Scientist: The target is a SURP motif domain-containing protein from Bilateria, possibly just one domain: MPSIDVIQTPIEDGKLTTEEVPTTKPSIGIIYPPPEVRNIVDKTASFVARNGPEFENRIRQNEVNNPKFNFLQPTDAYHGYYQHKVEEFKQGRGTL

The starting nanobody, numbered sequentially along its chain: QVQLQESGGGLVQAGGSLRLSCAASERTISKYAMGWFRQGPGKEREFAAAIDESGSSTYYADSVKGRFTISRDNDKNTVYLQMNSLKPDDTAVYYCAAGLLLDENIRMTVSLVAYWGQGTQVTVSS

A model of the two together, with the target as the first chain:
């Protein structure tokens, strides 16, 4: 099994961490989306945090052909960011 | 939980006007986009109008644009639909909805609605 240190994901995250990172702690493997995607993800995450996972499942299934919701799929590059935001909103630390 | 109750439906002649109201209870609606959907006889429930959380952006189905106006009063926890120049094709049960609205290119679809009202009948006679 290759070492996680060999993948160097934290180094790339560190290089990508700029002025915006001081307000949030990046998680390993989280890819920070551009502003227009981030808006959609953040609003959806806030909605899911308030209304529960059944709404997440409904949106995931019924909007499967809508690329703006690709982040709901576990294989999407922004899925980790989305999950992080849902947890932040559940804990009352998220901002829109 | 948000509970939504519509009012203001009824029978009206073509060319007439009605104003629908939707009062929310249990929880404030200020954090939800609000919308109106309608379901005509033998038809699927369809989007009519939506308004964002602050009231600054509104969206309309082409079939009602220019005739219907959605508005909201977050202090009164209420959303409105002013319906003018009514046509027989506007006959439907009208449902208030609280949900997710992302931008002008994505209507509030049924899948994005968290809470539905009970519906109010609007009948437009010839």
């Amino acid at each position: 099994m290759p070492s996680i240190d060999v993948i160097q994901t934290p180094i790339e995250d560190g290089k990508l961490t700029t002025e915006e990172v001081p307000t949030t702690k990046p998680s390993i493997g989280i890819i920070y989306p551009p502003p227009e995607v981030r808006n959609i993800v953040d609003k959806t995450a806030s909605f899911v945090a308030r209304n529960g996972p059944e709404f997440e499942n409904r949106i995931r299934q019924n909007e499967v052909n809508n690329p703006k919701f690709n982040f709901l799929q576990p294989t999407d590059a922004y899925h980790g960011y989305y999950q992080h935001k849902v947890e932040e909103f559940k804990q009352g630390r998220g901002t829109l | 939980q948000v509970q939504l109750q519509e009012s203001g439906g009824g029978l009206v002649q073509a060319g007439g006007s009605l104003r629908l109201s939707c009062a929310a209870s249990e929880r404030t609606i200020s954090k939800y986009a609000m919308g109106w959907f309608r379901q005509g006889p033998g038809k699927e429930r369809e989007f009519a109008a939506a308004i964002d959380e602050s009231g600054s952006s509104t969206y309309y189905a082409d079939s009602v644009k220019g005739r219907f106006t959605i508005s909201r009063d977050n202090d009164k926890n209420t959303v409105y639909l002013q319906m003018n120049s009514l046509k027989p094709d506007d006959t439907a049960v009208y449902y208030c909805a609280a949900g997710l609205l992302l931008d002008e290119n994505i209507r509030m679809t049924v899948s994005l609605v968290a809470y539905w009202g009970q519906g109010t009948q609007v009948t437009v006679s010839s």

Colleague: Every structure and binding effect here is computed, not measured.

Scientist: The binder's L100, in CDR3, rests against the target's K43, T44 and F47. Would you expect L100W to help engagement?

Colleague: No, it should hinder it. No reliable bound arrangement emerges, perhaps because tryptophan is too bulky to fit against that helix.

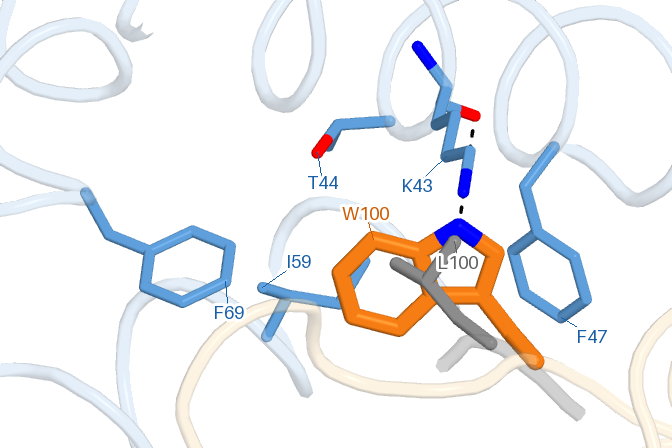
L100W near target K43, T44 and F47, with the old side chain gray, the new one orange and target residues blue. Each close-up shows one of several predicted models, with close polar atoms joined by dashes; the text goes by what most predictions agree on, which may be fewer bonds.

Scientist: T109 in CDR3 hydrogen-bonds to target E63. Does the T109S mutant bind less well than the starting design?

Colleague: No, about as well, by prediction. Serine only grazes E63, while binder Y32 settles against target N51. That hydrogen bond may be dispensable, but threonine stays.

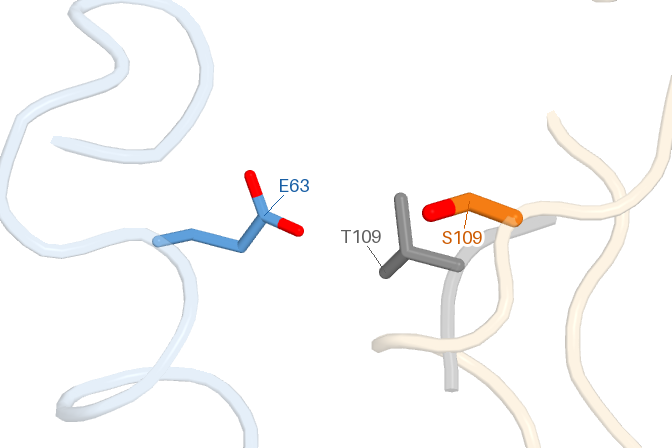
T109S beside target E63.

Scientist: E53, in CDR2, has no lasting contact with the target. Does binding survive E53Q intact?

Colleague: No, predicted binding weakens. Glutamine makes no lasting contact either, and binder T109 loses its bond to target E63. The contacts don't really explain this result.

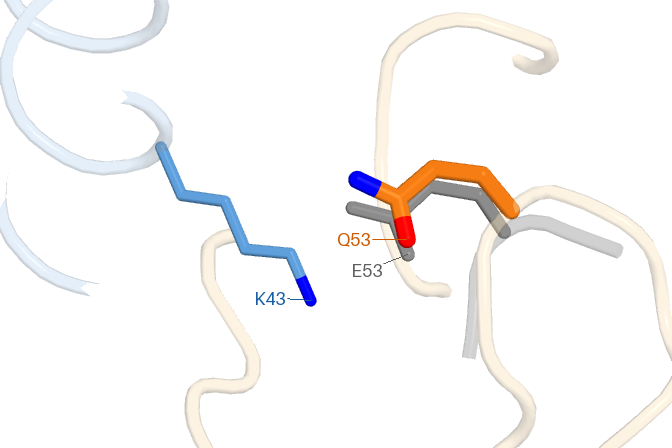
E53Q with target K43.

Scientist: L101 in CDR3 hydrogen-bonds through its backbone to target K43. Does L101I weaken or strengthen binding?

Colleague: It is predicted to strengthen it, and becomes the running best. Isoleucine nestles against target T44 and F47, where its branched shape probably fits well. Binder I106 gains target I40 and F69, while binder Y32 trades target F47 and N51 for R50.

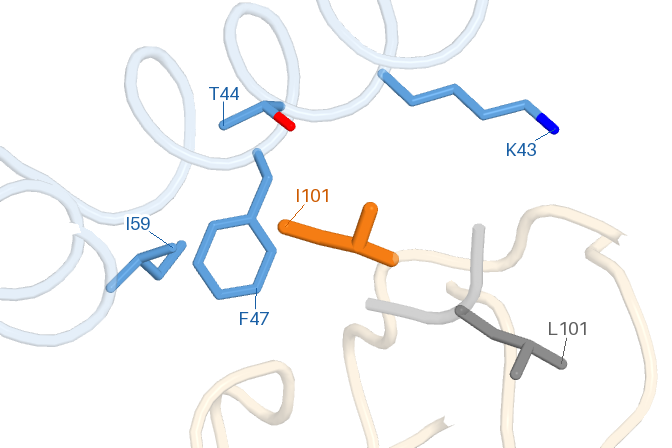
L101I near target K43, T44 and F47.

Scientist: Further along CDR3, V113 makes a backbone hydrogen bond to target R58. Should V113Y help?

Colleague: No, it should hinder engagement. The backbone bond remains, but binder I101 leaves target T44 and F47, and binder L102 loses a backbone bond to target K43. The large ring may disturb how the loop sits.

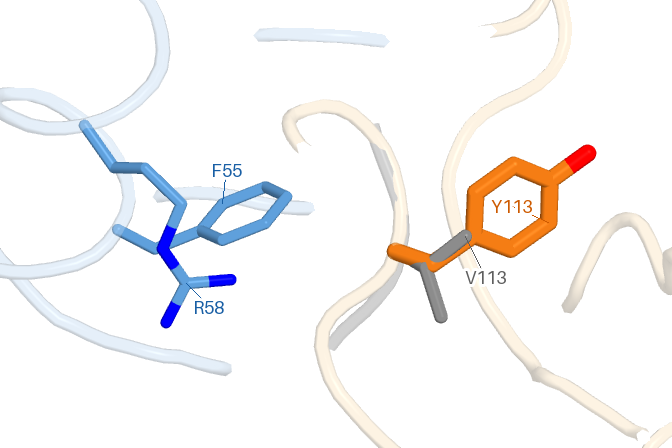
V113Y beside target F55 and R58.

Scientist: D103 in CDR3 hydrogen-bonds to target N39, touches I40 and forms a salt bridge with K43. Does D103G bind less well than the running best?

Colleague: Yes, less well in the predictions. Glycine holds none of those contacts, and binder I101 and L102 lose the same ones as with V113Y. Aspartate may help position this stretch.

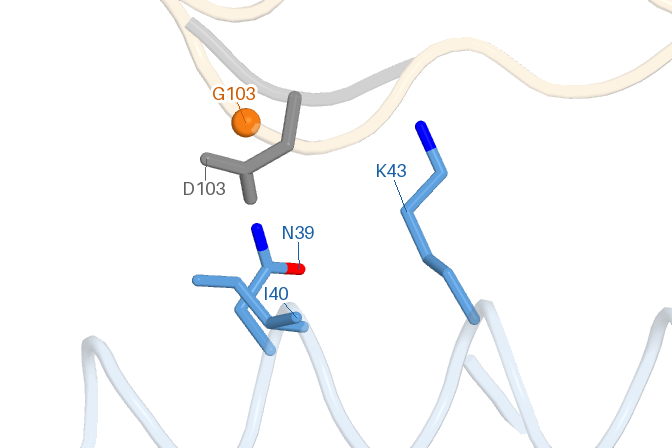
D103G near target N39, I40 and K43.

Scientist: Does binding survive D103N, which puts an amide in place of the acid facing target N39, I40 and K43?

Colleague: No, predicted binding weakens greatly, with no dependable placement on the target. Both replacements remove the negative charge, which suggests it matters, though that doesn't explain why asparagine fares worse than glycine.

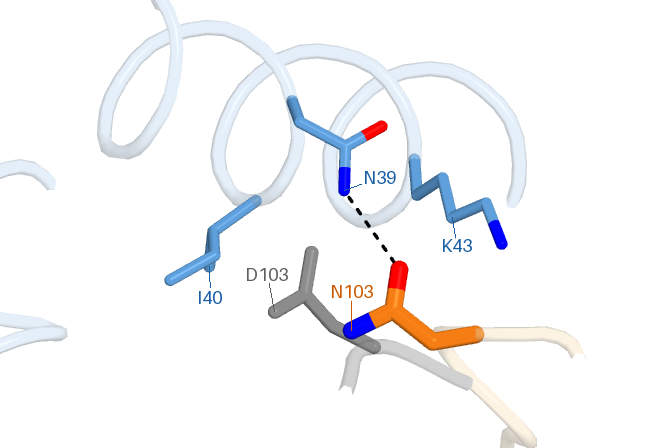
D103N near target N39, I40 and K43.

Scientist: Y115, at the end of CDR3, hydrogen-bonds to target N51. Does Y115R weaken or strengthen binding?

Colleague: Predicted binding strengthens, so the running best is now L101I/Y115R. Yet arginine only brushes target N51 and F55, and binder D103 loses its salt bridge to target K43. The contacts leave the gain unexplained.

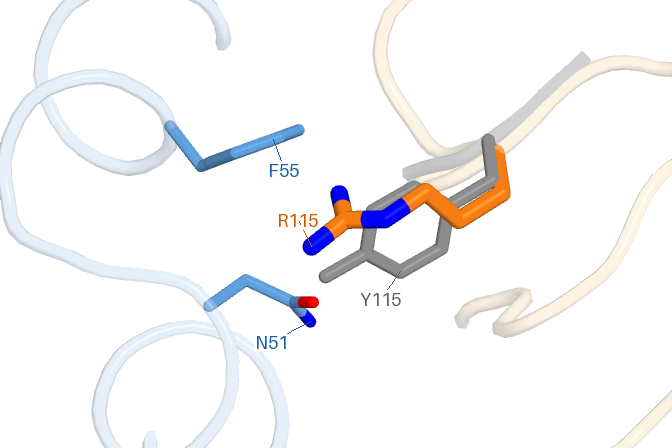
Y115R beside target N51 and F55.

Scientist: S111 in CDR3 touches target N62 and hydrogen-bonds to E63 and, through its backbone, to R58. Would you expect S111E to help?

Colleague: No, it should hinder engagement severely. Glutamate keeps the R58 bond and adds one to N62, but loses E63. A hydroxyl can donate a hydrogen bond to that acid, whereas another carboxylate probably repels it.

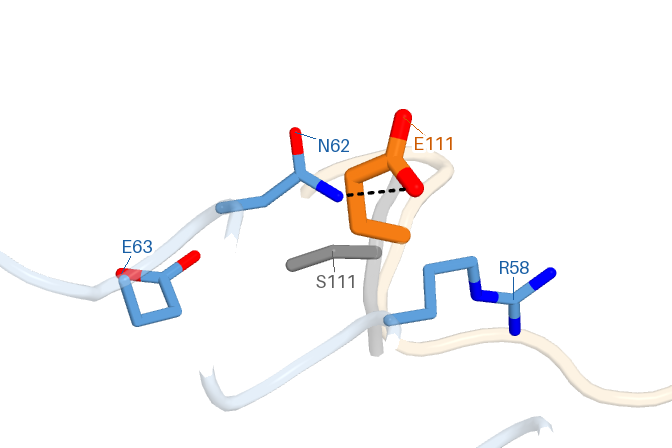
S111E among target R58, N62 and E63.

Scientist: N105 in CDR3 hydrogen-bonds to target E36. Does N105D bind less well than the running best?

Colleague: Yes, it is predicted to bind less well. Aspartate loses E36 and merely skims target K68. Here too, the likely cause is replacing a hydrogen-bond donor with an acid that faces another acid.

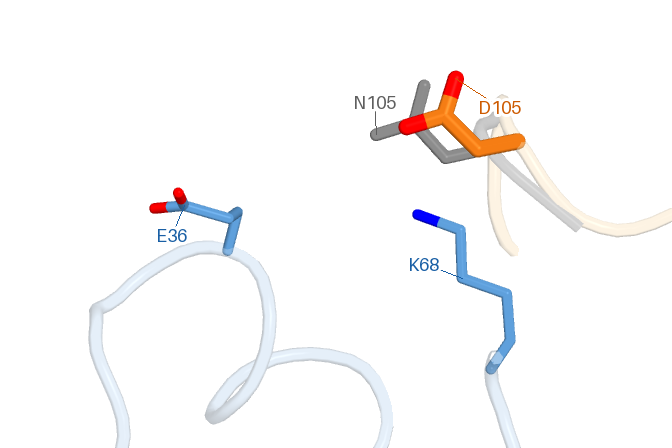
N105D with target E36 and K68.

Scientist: L112 in CDR3 sits against target I59 and F69. Does binding survive L112I intact?

Colleague: No, modelled binding drops sharply. Isoleucine loses both partners and makes only glancing contact with target F47 and R58. It is similarly hydrophobic, but branching nearer the backbone probably gives it the wrong shape for this patch.

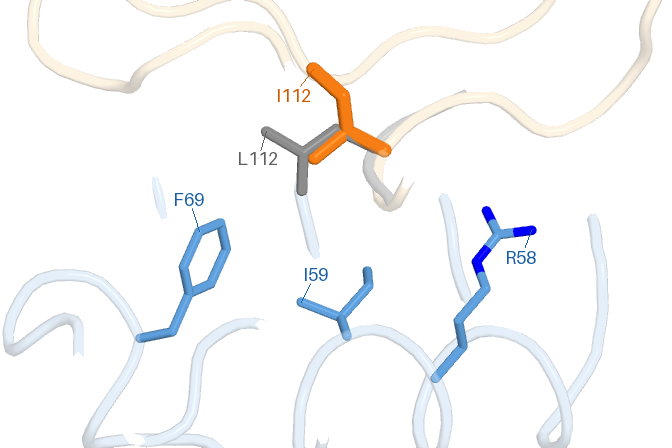
L112I near target R58, I59 and F69.

Scientist: Back at V113, with its backbone bond to target R58, does V113A weaken or strengthen binding?

Colleague: It weakens predicted binding greatly, and no convincing complex forms. With both larger and smaller residues faring worse, valine's size and branching may support the loop's shape.

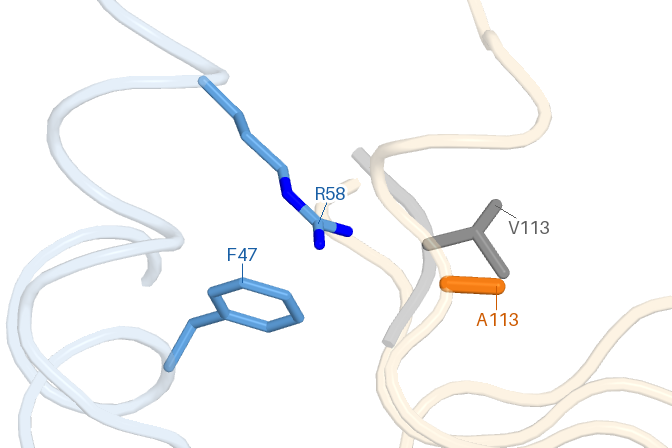
V113A near target F47 and R58.

Scientist: A114 in CDR3 lies against target F47. Should A114I help the binder engage?

Colleague: No, it should hinder it considerably. Isoleucine reaches target F47, N51 and F55, but the binder shifts, and its I101 comes away from target T44 and F47. The extra bulk probably displaces a better fit.

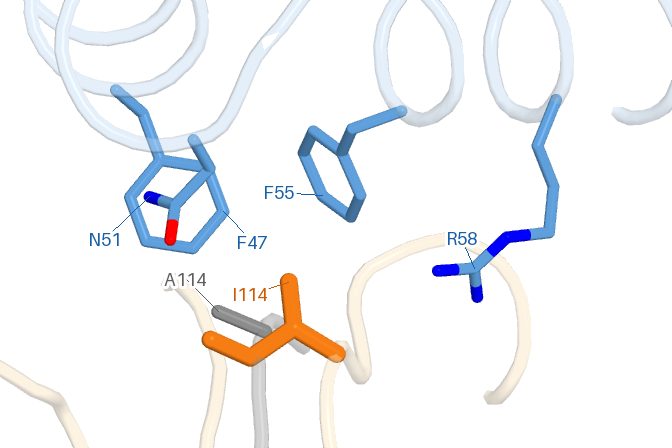
A114I among target F47, N51 and F55.

Scientist: G99, early in CDR3, hardly reaches target F47. Does G99D bind less well than the running best?

Colleague: No, it is predicted to bind better, and the change is carried forward. Aspartate lies against target F47, forms a salt bridge with R50 and hydrogen-bonds to N51, so a short acid seems well matched here. Binder K31 and Y32 give up R50, but binder D103 regains its bridge to target K43, and binder N105 adds a backbone bond to target K68.

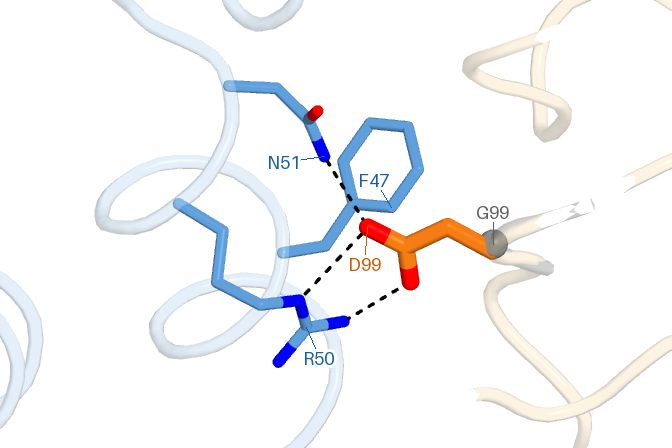
G99D beside target F47, R50 and N51.

Scientist: L102 in CDR3 has a backbone hydrogen bond to target K43. Does binding survive L102I?

Colleague: Yes, predicted binding is essentially intact. The bond persists, presumably because it asks little of the side chain. The running best keeps leucine.

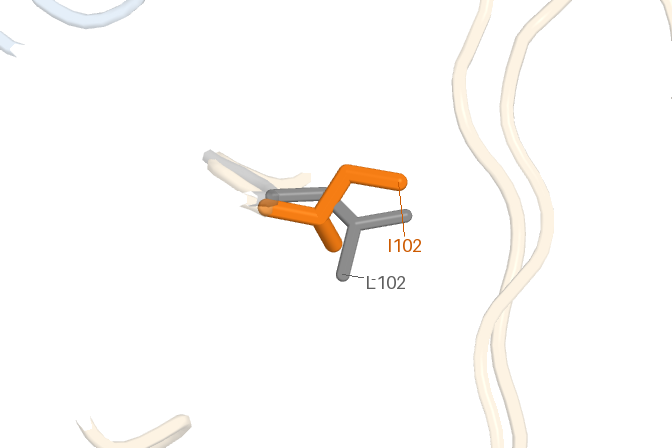
Close-up of L102I.

Scientist: Binder D99 engages target F47, R50 and N51. Does D99W weaken or strengthen binding?

Colleague: It weakens predicted binding drastically, leaving no trustworthy bound structure. Tryptophan cannot form the salt bridge and probably crowds a site that accommodates glycine or aspartate.

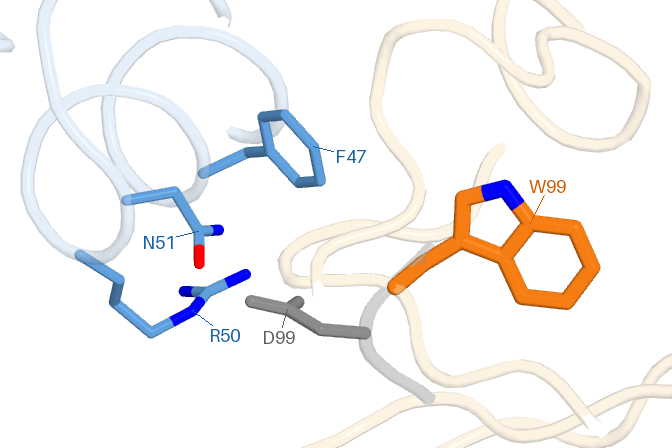
D99W laid onto the earlier design's pose, beside target F47, R50 and N51.

Scientist: Which design is best overall?

Colleague: G99D/L101I/Y115R, which is predicted to bind far better than the start, with a confidently modelled interface: QVQLQESGGGLVQAGGSLRLSCAASERTISKYAMGWFRQGPGKEREFAAAIDESGSSTYYADSVKGRFTISRDNDKNTVYLQMNSLKPDDTAVYYCAADLILDENIRMTVSLVARWGQGTQVTVSS

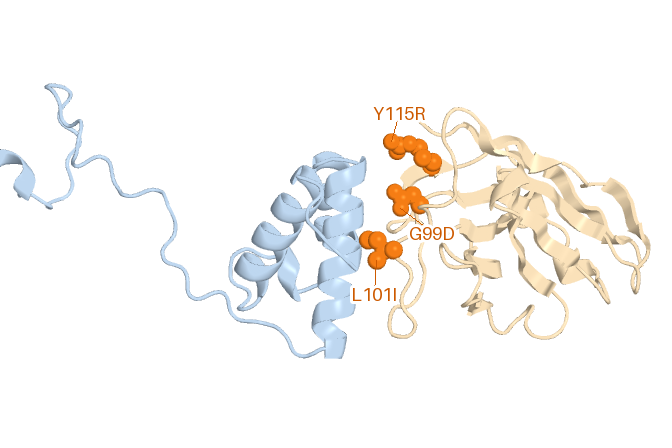
The final complex, target pale blue and binder pale orange, with side chains that differ from the start as orange spheres.

Scientist: What does this target want from a binder?

Colleague: The predictions favor a CDR3 with closely fitted hydrophobic side chains: I101 against target K43, T44 and F47, I106 against target I40 and F69, L112 against target I59 and F69, and a small A114 against target F47 and F55.

Around these, they favor short acids facing the target's basic residues, D99 at R50 and D103 at K43. The target's acids suit neutral hydrogen-bond donors, N105 at E36 and S111 at E63. Binder L102 and V113 supply backbone bonds to target K43 and R58. Position 102 tolerates isoleucine and 109 serine, but 113 prefers valine. Arginine at 115 and glutamate at 53 are favored for unclear reasons.

The changes to avoid are bulky residues at binder positions 99, 100, 113 and 114, alanine at 113, isoleucine at 112, acids at 105 or 111, and removing the charge at 103.